User: The target is a PIN family toxin component of a toxin-antitoxin system from Thiothrix.

Target sequence: MKVIIDCNILVSSGLKSRVCNAVLRYALRETQVVFSIAILSEYRDVLTRKKFVAQQENMQKILFAVYSGGTLVAHVPESNVLSPDPKDQPYIDLALATQADYLVTGNIQDFPNSPYGVTQAIKPARFLDLLGIVA

Starting minibinder sequence: NEKEKELDELEEMAKNFQKALDEFFKELEKFAEKAGGKNTYFNSDTPDYRKLLDKFNSKYPKERKEFFKAVREYVKKNQ

Predicted complex (target, then binder):
């Protein structure tokens, strides 16, 4: 199973969401989490924001777990499928390039044209329910 | 004023940590360019990628420890 993780899942996990913690733990241990340089750069930029200074130790633990436990896809071509919001384009491009099974996101409305090829956008609680995982 | 001094010190430590993290990401970009624009997968089982991860973890441990210690002290004081 290949899984793409939206940045908001990492944020929620760094803010101690039990559901998002369970998603990350399972995905990194039991699936192939994939990311591009563009997506990793977003993770870095968002998780190091000043508003998260009080949670910075948790944010950096999450970031380390992701780039250590996941899989870098070195080059991801731009696809023909345009996102309504340019910030989401790297996720769609990665989904089409990798044929990932899921894109886990807290904001499913950001991916209104799911599925992208085979990639289904899915909320974190629904992802756990599909897999029979208790948070 | 003491709160302003603490925030300034945290921002300085945050800049140093951010610089270390940005240097690591520049090395990741160079690593990705070596793939020649191909869609190539790299993880911790890939020797060259693992060496890069180990290099980062060994290079900046002091900056990370000092920053997180300062953050924990700041949070404790402002509870």
């Amino acid at each position: 199973m290949k899984v793409i993780i939206d940045c908001n899942i990492l944020v929620s996990s760094g803010l101690k969401s039990r559901v998002c913690n369970a998603v990350l733990r399972y995905a990194l241990r039991e699936t192939q989490v994939v990311f591009s340089i563009a997506i990793l750069s977003e993770y870095r930029d968002v998780l190091t924001r000043k508003k998260f200074v009080a949670q910075q130790e948790n944010m950096q633990k999450i970031l380390f777990a992701v780039y250590s436990g996941g899989t870098l896809v070195a080059h991801v071509p731009e696809s023909n499928v345009l996102s309504p919001d340019p910030k989401d384009q790297p996720y769609i491009d990665l989904a089409l390039a990798t044929q990932a099974d899921y894109l886990v996101t807290g904001n499913i409305q950001d991916f209104p044209n799911s599925p992208y090829g085979v990639t289904q956008a899915i909320k974190p609680a629904r992802f756990l329910d599909l897999l029979g995982i208790v948070a | 004023n003491e709160k302003e001094k603490e925030l300034d010190e945290l921002e300085e430590m945050a800049k140093n940590f951010q610089k270390a993290l940005d240097e690591f990401f520049k090395e990741l970009e160079k690593f990705a360019e070596k793939a020649g624009g191909k869609n190539t997968y790299f993880n911790s089982d890939t020797p060259d990628y693992r060496k890069l991860l180990d290099k980062f973890n060994s290079k900046y441990p002091k900056e990370r420890k000092e920053f997180f210690k300062a953050v924990r002290e700041y949070v404790k004081k402002n509870q």

All structures and binding outcomes here are computed predictions, not measurements.

What does L28->H, in the binder's first helix, do?

Model: Predicted affinity falls sharply. Binder L28 only grazes target I37 and L40, and the histidine mutant cannot be placed reliably on the target. Those neighbours are hydrophobic, so a polar ring probably suits them less than leucine does. The starting design remains the running best.

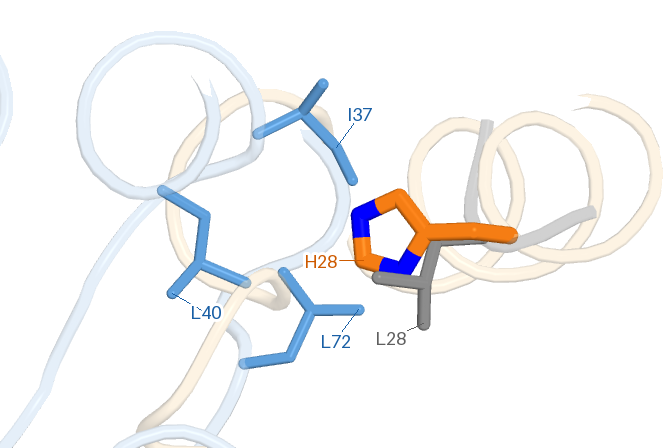
L28->H is overlaid on the earlier pose near target I37, L40 and L72, with the old side chain gray, the new one orange and target residues blue. Only one of the repeated predictions is pictured each time, with dashes for its possible hydrogen bonds; the text follows the consensus of the predictions, so the two can differ.

User: What about T40->P, in the loop after that helix?

Model: There is a large fall in predicted affinity. Binder T40 makes a main-chain hydrogen bond with the backbone of target A74, while the mutant's binding mode is uncertain. Proline lacks an amide hydrogen and restricts backbone shape, either of which could spoil this pairing.

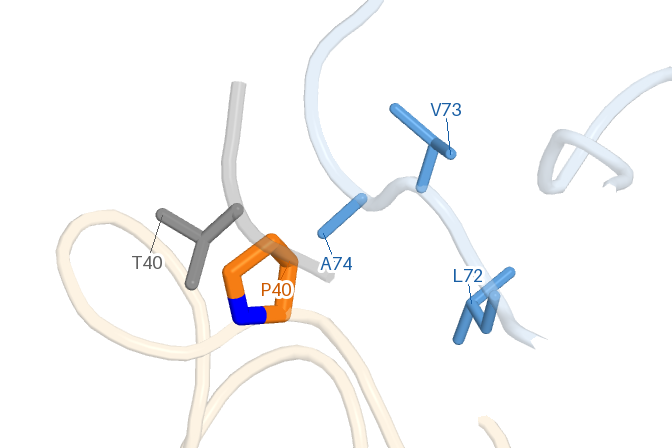
T40->P is shown with target L72, V73 and A74.

User: How does A32->K, late in the first helix, fare?

Model: Predicted affinity falls steeply. The alanine's methyl group rests against target I37 and A74. Lysine yields no dependable model of the complex, plausibly because a long, charged chain does not fit this close, nonpolar contact.

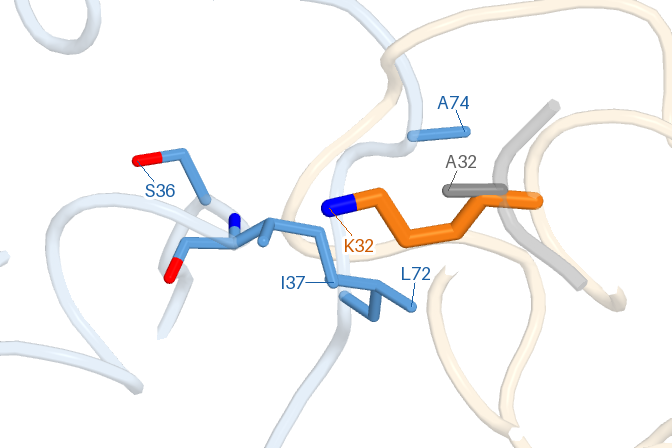
A32->K is overlaid on the earlier pose beside target I37, L72 and A74.

User: Back at binder position 28, what happens with L28->Y?

Model: Predicted affinity again falls a long way. Leucine's light contact with target I37 and L40 gives way to an unresolved interface. A light contact need not mean spare room, and tyrosine, like histidine, may be wrongly shaped or too polar here.

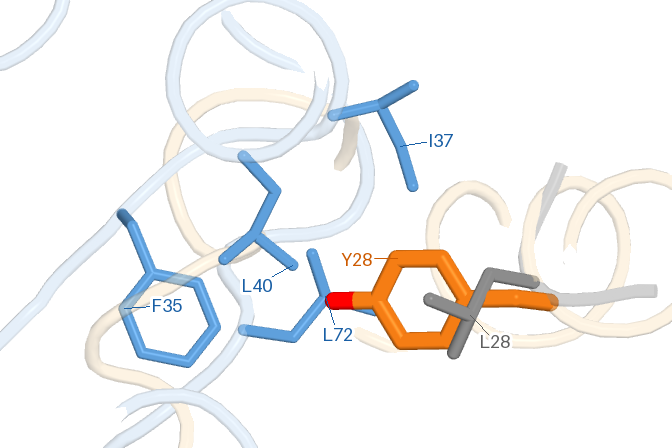
L28->Y is overlaid on the earlier pose near target F35, I37, L40 and L72.

User: And L53->Y, in the second helix?

Model: This mutant's predicted affinity falls far below that of the running best. Binder L53 lies against target Y67, and with tyrosine the binder has no clear placement. The larger, rigid ring may crowd a spot that leucine already fills.

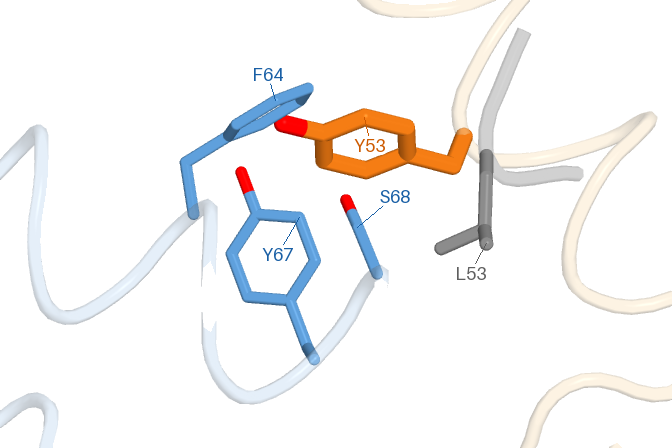
L53->Y is overlaid on the earlier pose with target F64, Y67 and S68.

User: What does F68->E do in the third helix?

Model: Predicted affinity falls. Binder F68 leans on target E57 and Q60, whereas glutamate keeps only the E57 contact and puts two negative charges close together. Repulsion and lost packing likely outweigh the contacts that binder L28 gains with target I37 and L72.

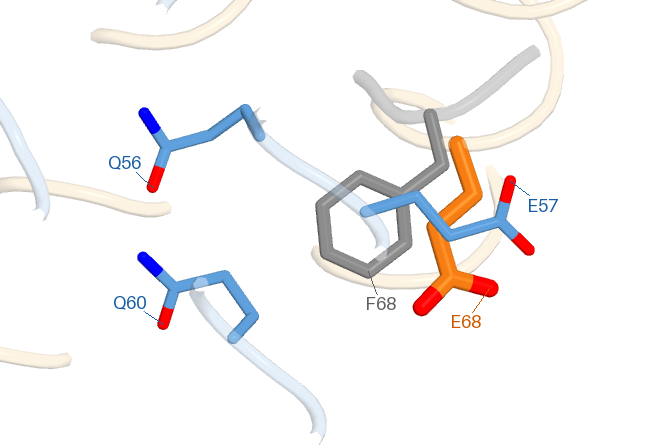
F68->E is shown with target Q56, E57 and Q60.

User: What is the result of A32->R?

Model: It brings a steep fall in predicted affinity. Alanine fits against target I37 and A74, but arginine, like lysine, leaves the complex poorly defined. The position seems to need a small residue, though these mutants do not separate size from positive charge.

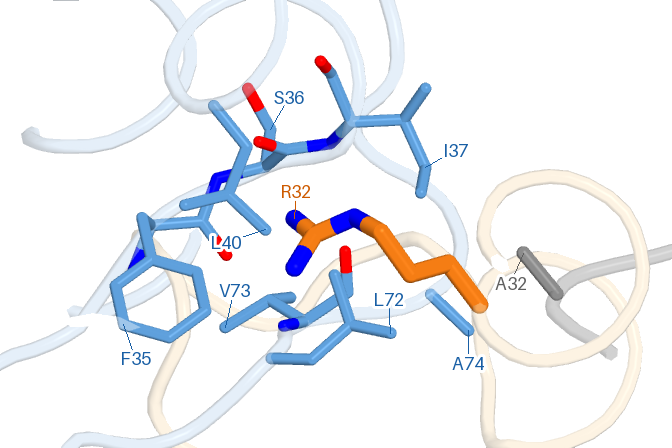
A32->R is overlaid on the earlier pose near target I37, L40, L72 and A74.

User: How about G37->T, in the loop?

Model: Predicted affinity falls. Both residues only brush target H75, and binder F56 gains a contact with target F64, so the contacts do not explain the loss. Glycine may permit a loop shape that branched threonine resists.

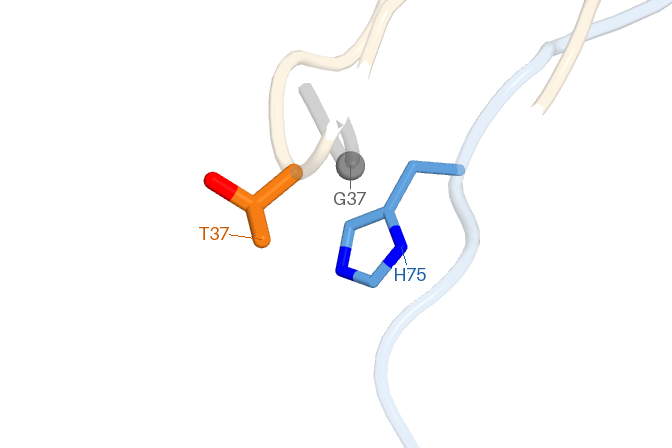
G37->T is shown beside target H75.

User: What comes of F24->I, in the first helix?

Model: The result is a fall in predicted affinity. Binder F24 sits against target Y67, while isoleucine makes no consistent contact with the target. The shorter side chain probably cannot reach as far as the ring does.

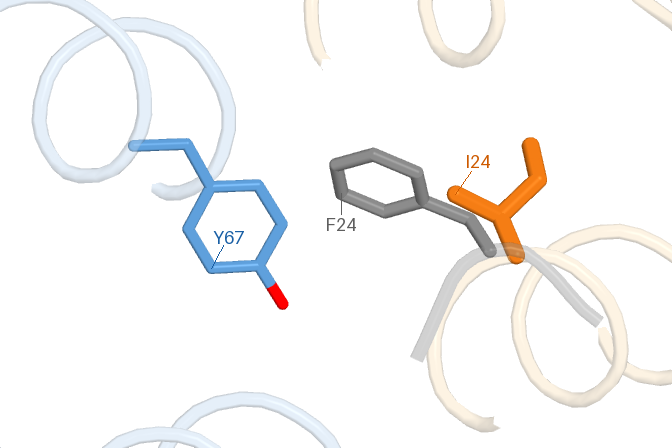
F24->I is shown with target Y67.

User: And L53->W?

Model: Predicted affinity falls heavily. Leucine's contact with target Y67 has no trustworthy counterpart in the mutant, whose placement is uncertain. Together with tyrosine, this suggests that binder position 53 lacks room for a large aromatic ring.

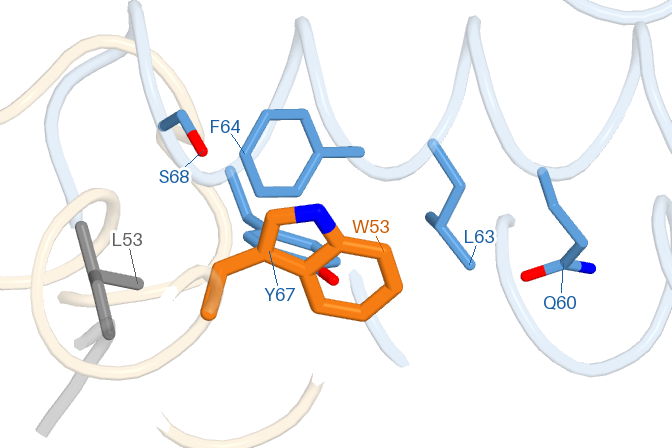
L53->W is overlaid on the earlier pose near target L63, F64, Y67 and S68.

User: How does L28->K compare with the running best?

Model: Predicted affinity falls by a wide margin. Lysine brings a charge to where leucine skims target I37 and L40, and no convincing bound arrangement emerges. The histidine, tyrosine and lysine mutants all point to a preference for a nonpolar aliphatic side chain.

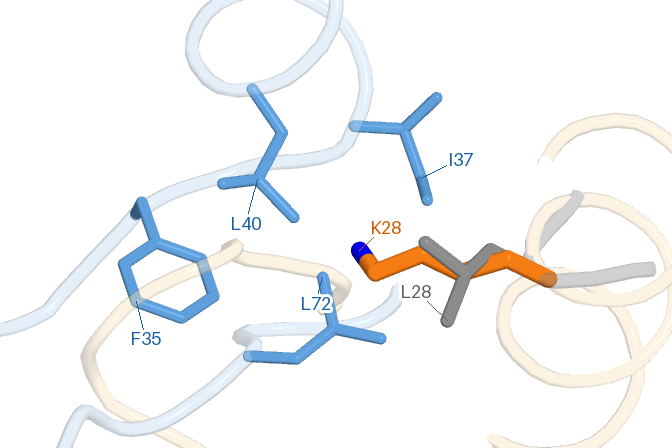
L28->K is overlaid on the earlier pose with target F35, I37, L40 and L72.

User: What about N57->K, in the second helix?

Model: Predicted affinity rises, and this mutant becomes the running best. Both residues touch target F64, but lysine's longer hydrocarbon stem may cover the ring better. Elsewhere, binder F17 gains contacts with target T48 and L63, and binder L28 settles against target I37, while the salt bridge from binder D22 to target R44 is lost. Some of the benefit may come from this wider repacking.

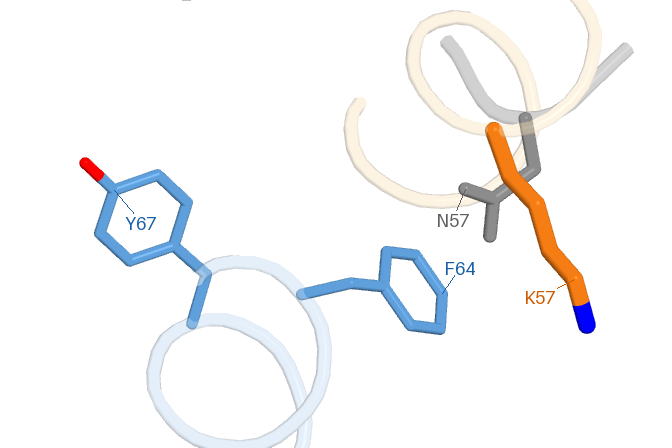
N57->K is shown with target F64 and Y67.

User: With K57 carried forward, what does L21->Q do in the first helix?

Model: Predicted affinity holds about level, so the running best keeps leucine. Glutamine retains the contact with target R44 and adds a hydrogen bond to target Y67. However, binder F17 loses target T48 and L63, and binder L28 loses target I37. The new bond and the lost packing may roughly cancel.

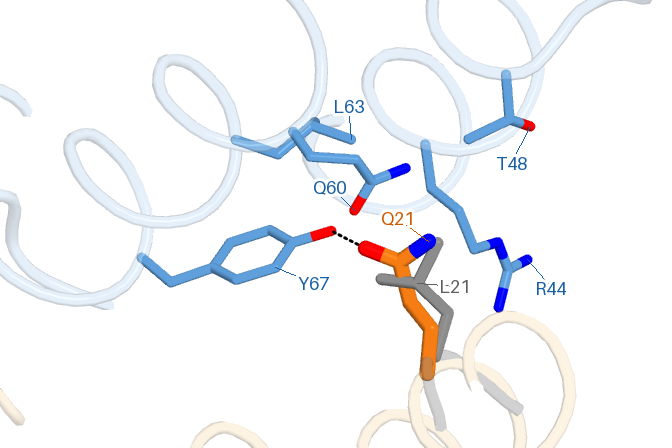
L21->Q is shown with target R44, T48, L63 and Y67.

User: How does F42->G, in the loop, turn out?

Model: Predicted affinity falls greatly. Binder F42 hydrogen bonds to target L72, backbone to backbone, and nestles against target L72 and A74. Glycine keeps no lasting contact, which suggests that the ring helps hold the main chain in place. Other contacts shift too: binder L28 loses target L72, for example, and gains such as binder Y41 meeting target T98 do not compensate.

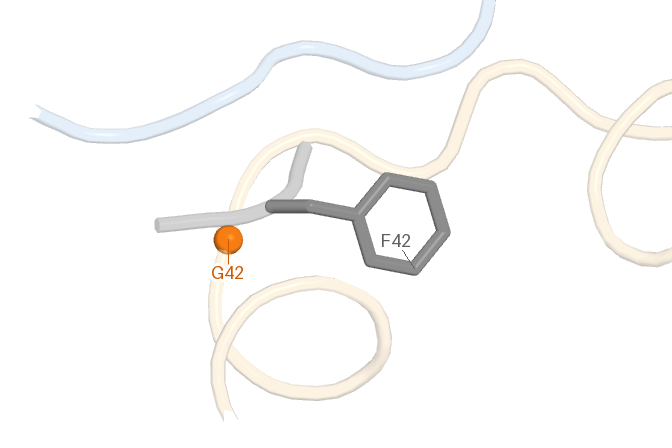
F42->G is shown with the old binder overlaid on the new pose, with no target residue near enough to draw.

User: And next door, Y41->L?

Model: The fall in predicted affinity is large. Binder Y41 lies across T71 and V73 on a target strand, whereas the leucine mutant has no reliable docked position. Hydrophobicity alone seems insufficient, and tyrosine's broad ring or its hydroxyl may be needed.

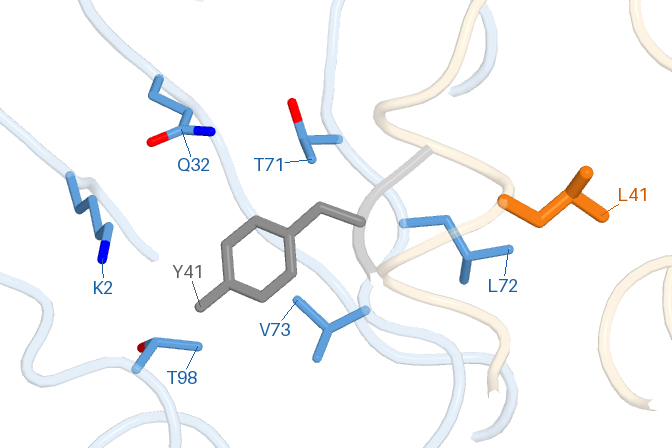
Y41->L is overlaid on the earlier pose near target K2, Q32, T71 and V73.

User: What happens with F25->L, in the first helix?

Model: Predicted affinity rises, making this the new running best. Binder F25 touches target L40, S41, R44 and Y67, and leucine keeps only L40 and R44. Yet binder L10 now reaches target V53, binder F17 meets target F64, and binder L21 meets target Y67. The smaller side chain may let the helix seat better along its length.

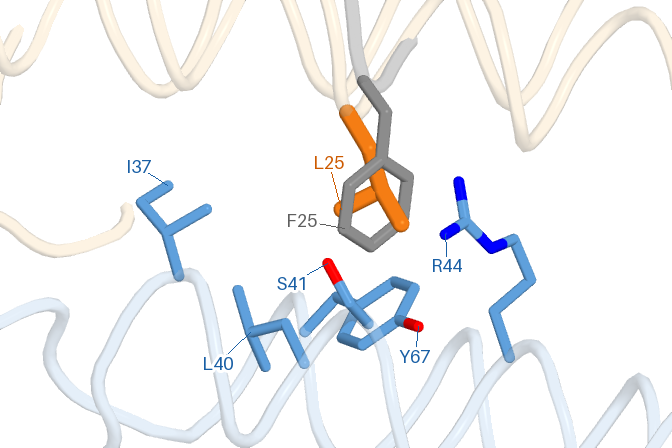
F25->L is shown with target L40, S41, R44 and Y67.

User: Which design is best overall?

Model: It is N57->K/F25->L, with predicted affinity far above that of the start and a confidently modelled interface.

Final sequence: NEKEKELDELEEMAKNFQKALDEFLKELEKFAEKAGGKNTYFNSDTPDYRKLLDKFKSKYPKERKEFFKAVREYVKKNQ

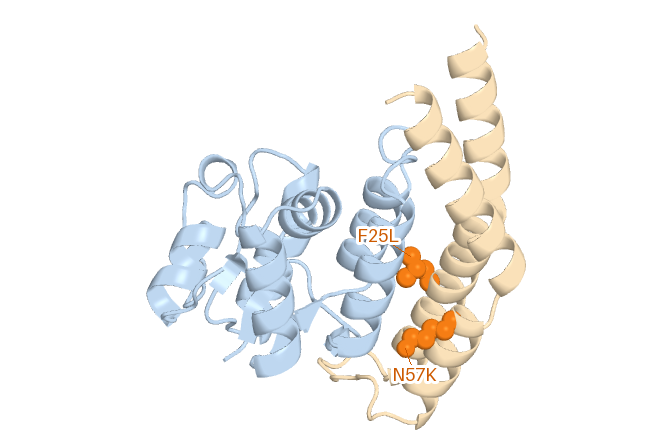
The whole final complex shows the target in pale blue and the binder in pale orange, with the N57->K/F25->L side chains as orange spheres.

User: What does this target want from a binder?

Model: The predictions favor well-fitted hydrophobic packing on the target's helices around I37, L40, F64 and Y67. On the binder, that means phenylalanine at 24 and 68, leucine at 25, 28 and 53, and a small residue such as alanine at 32. Lysine is favored at 57, where the final model has it touching target F64 and hydrogen bonding to target S68. Binder position 21 accepts leucine or glutamine.

They also favor a loop whose backbone pairs with target A74 and L72 through binder T40 and F42, with aromatic rings at 41 and 42 and glycine at 37. Modelled salt bridges link binder D8 and E11 to target K50, binder D22 once more to target R44, and binder R72 to target E57, though no substitution tests them directly.

The predictions argue against polar rings or lysine at binder position 28, long cationic chains at 32, bulky aromatics at 53, proline at 40, and a negative charge facing target E57.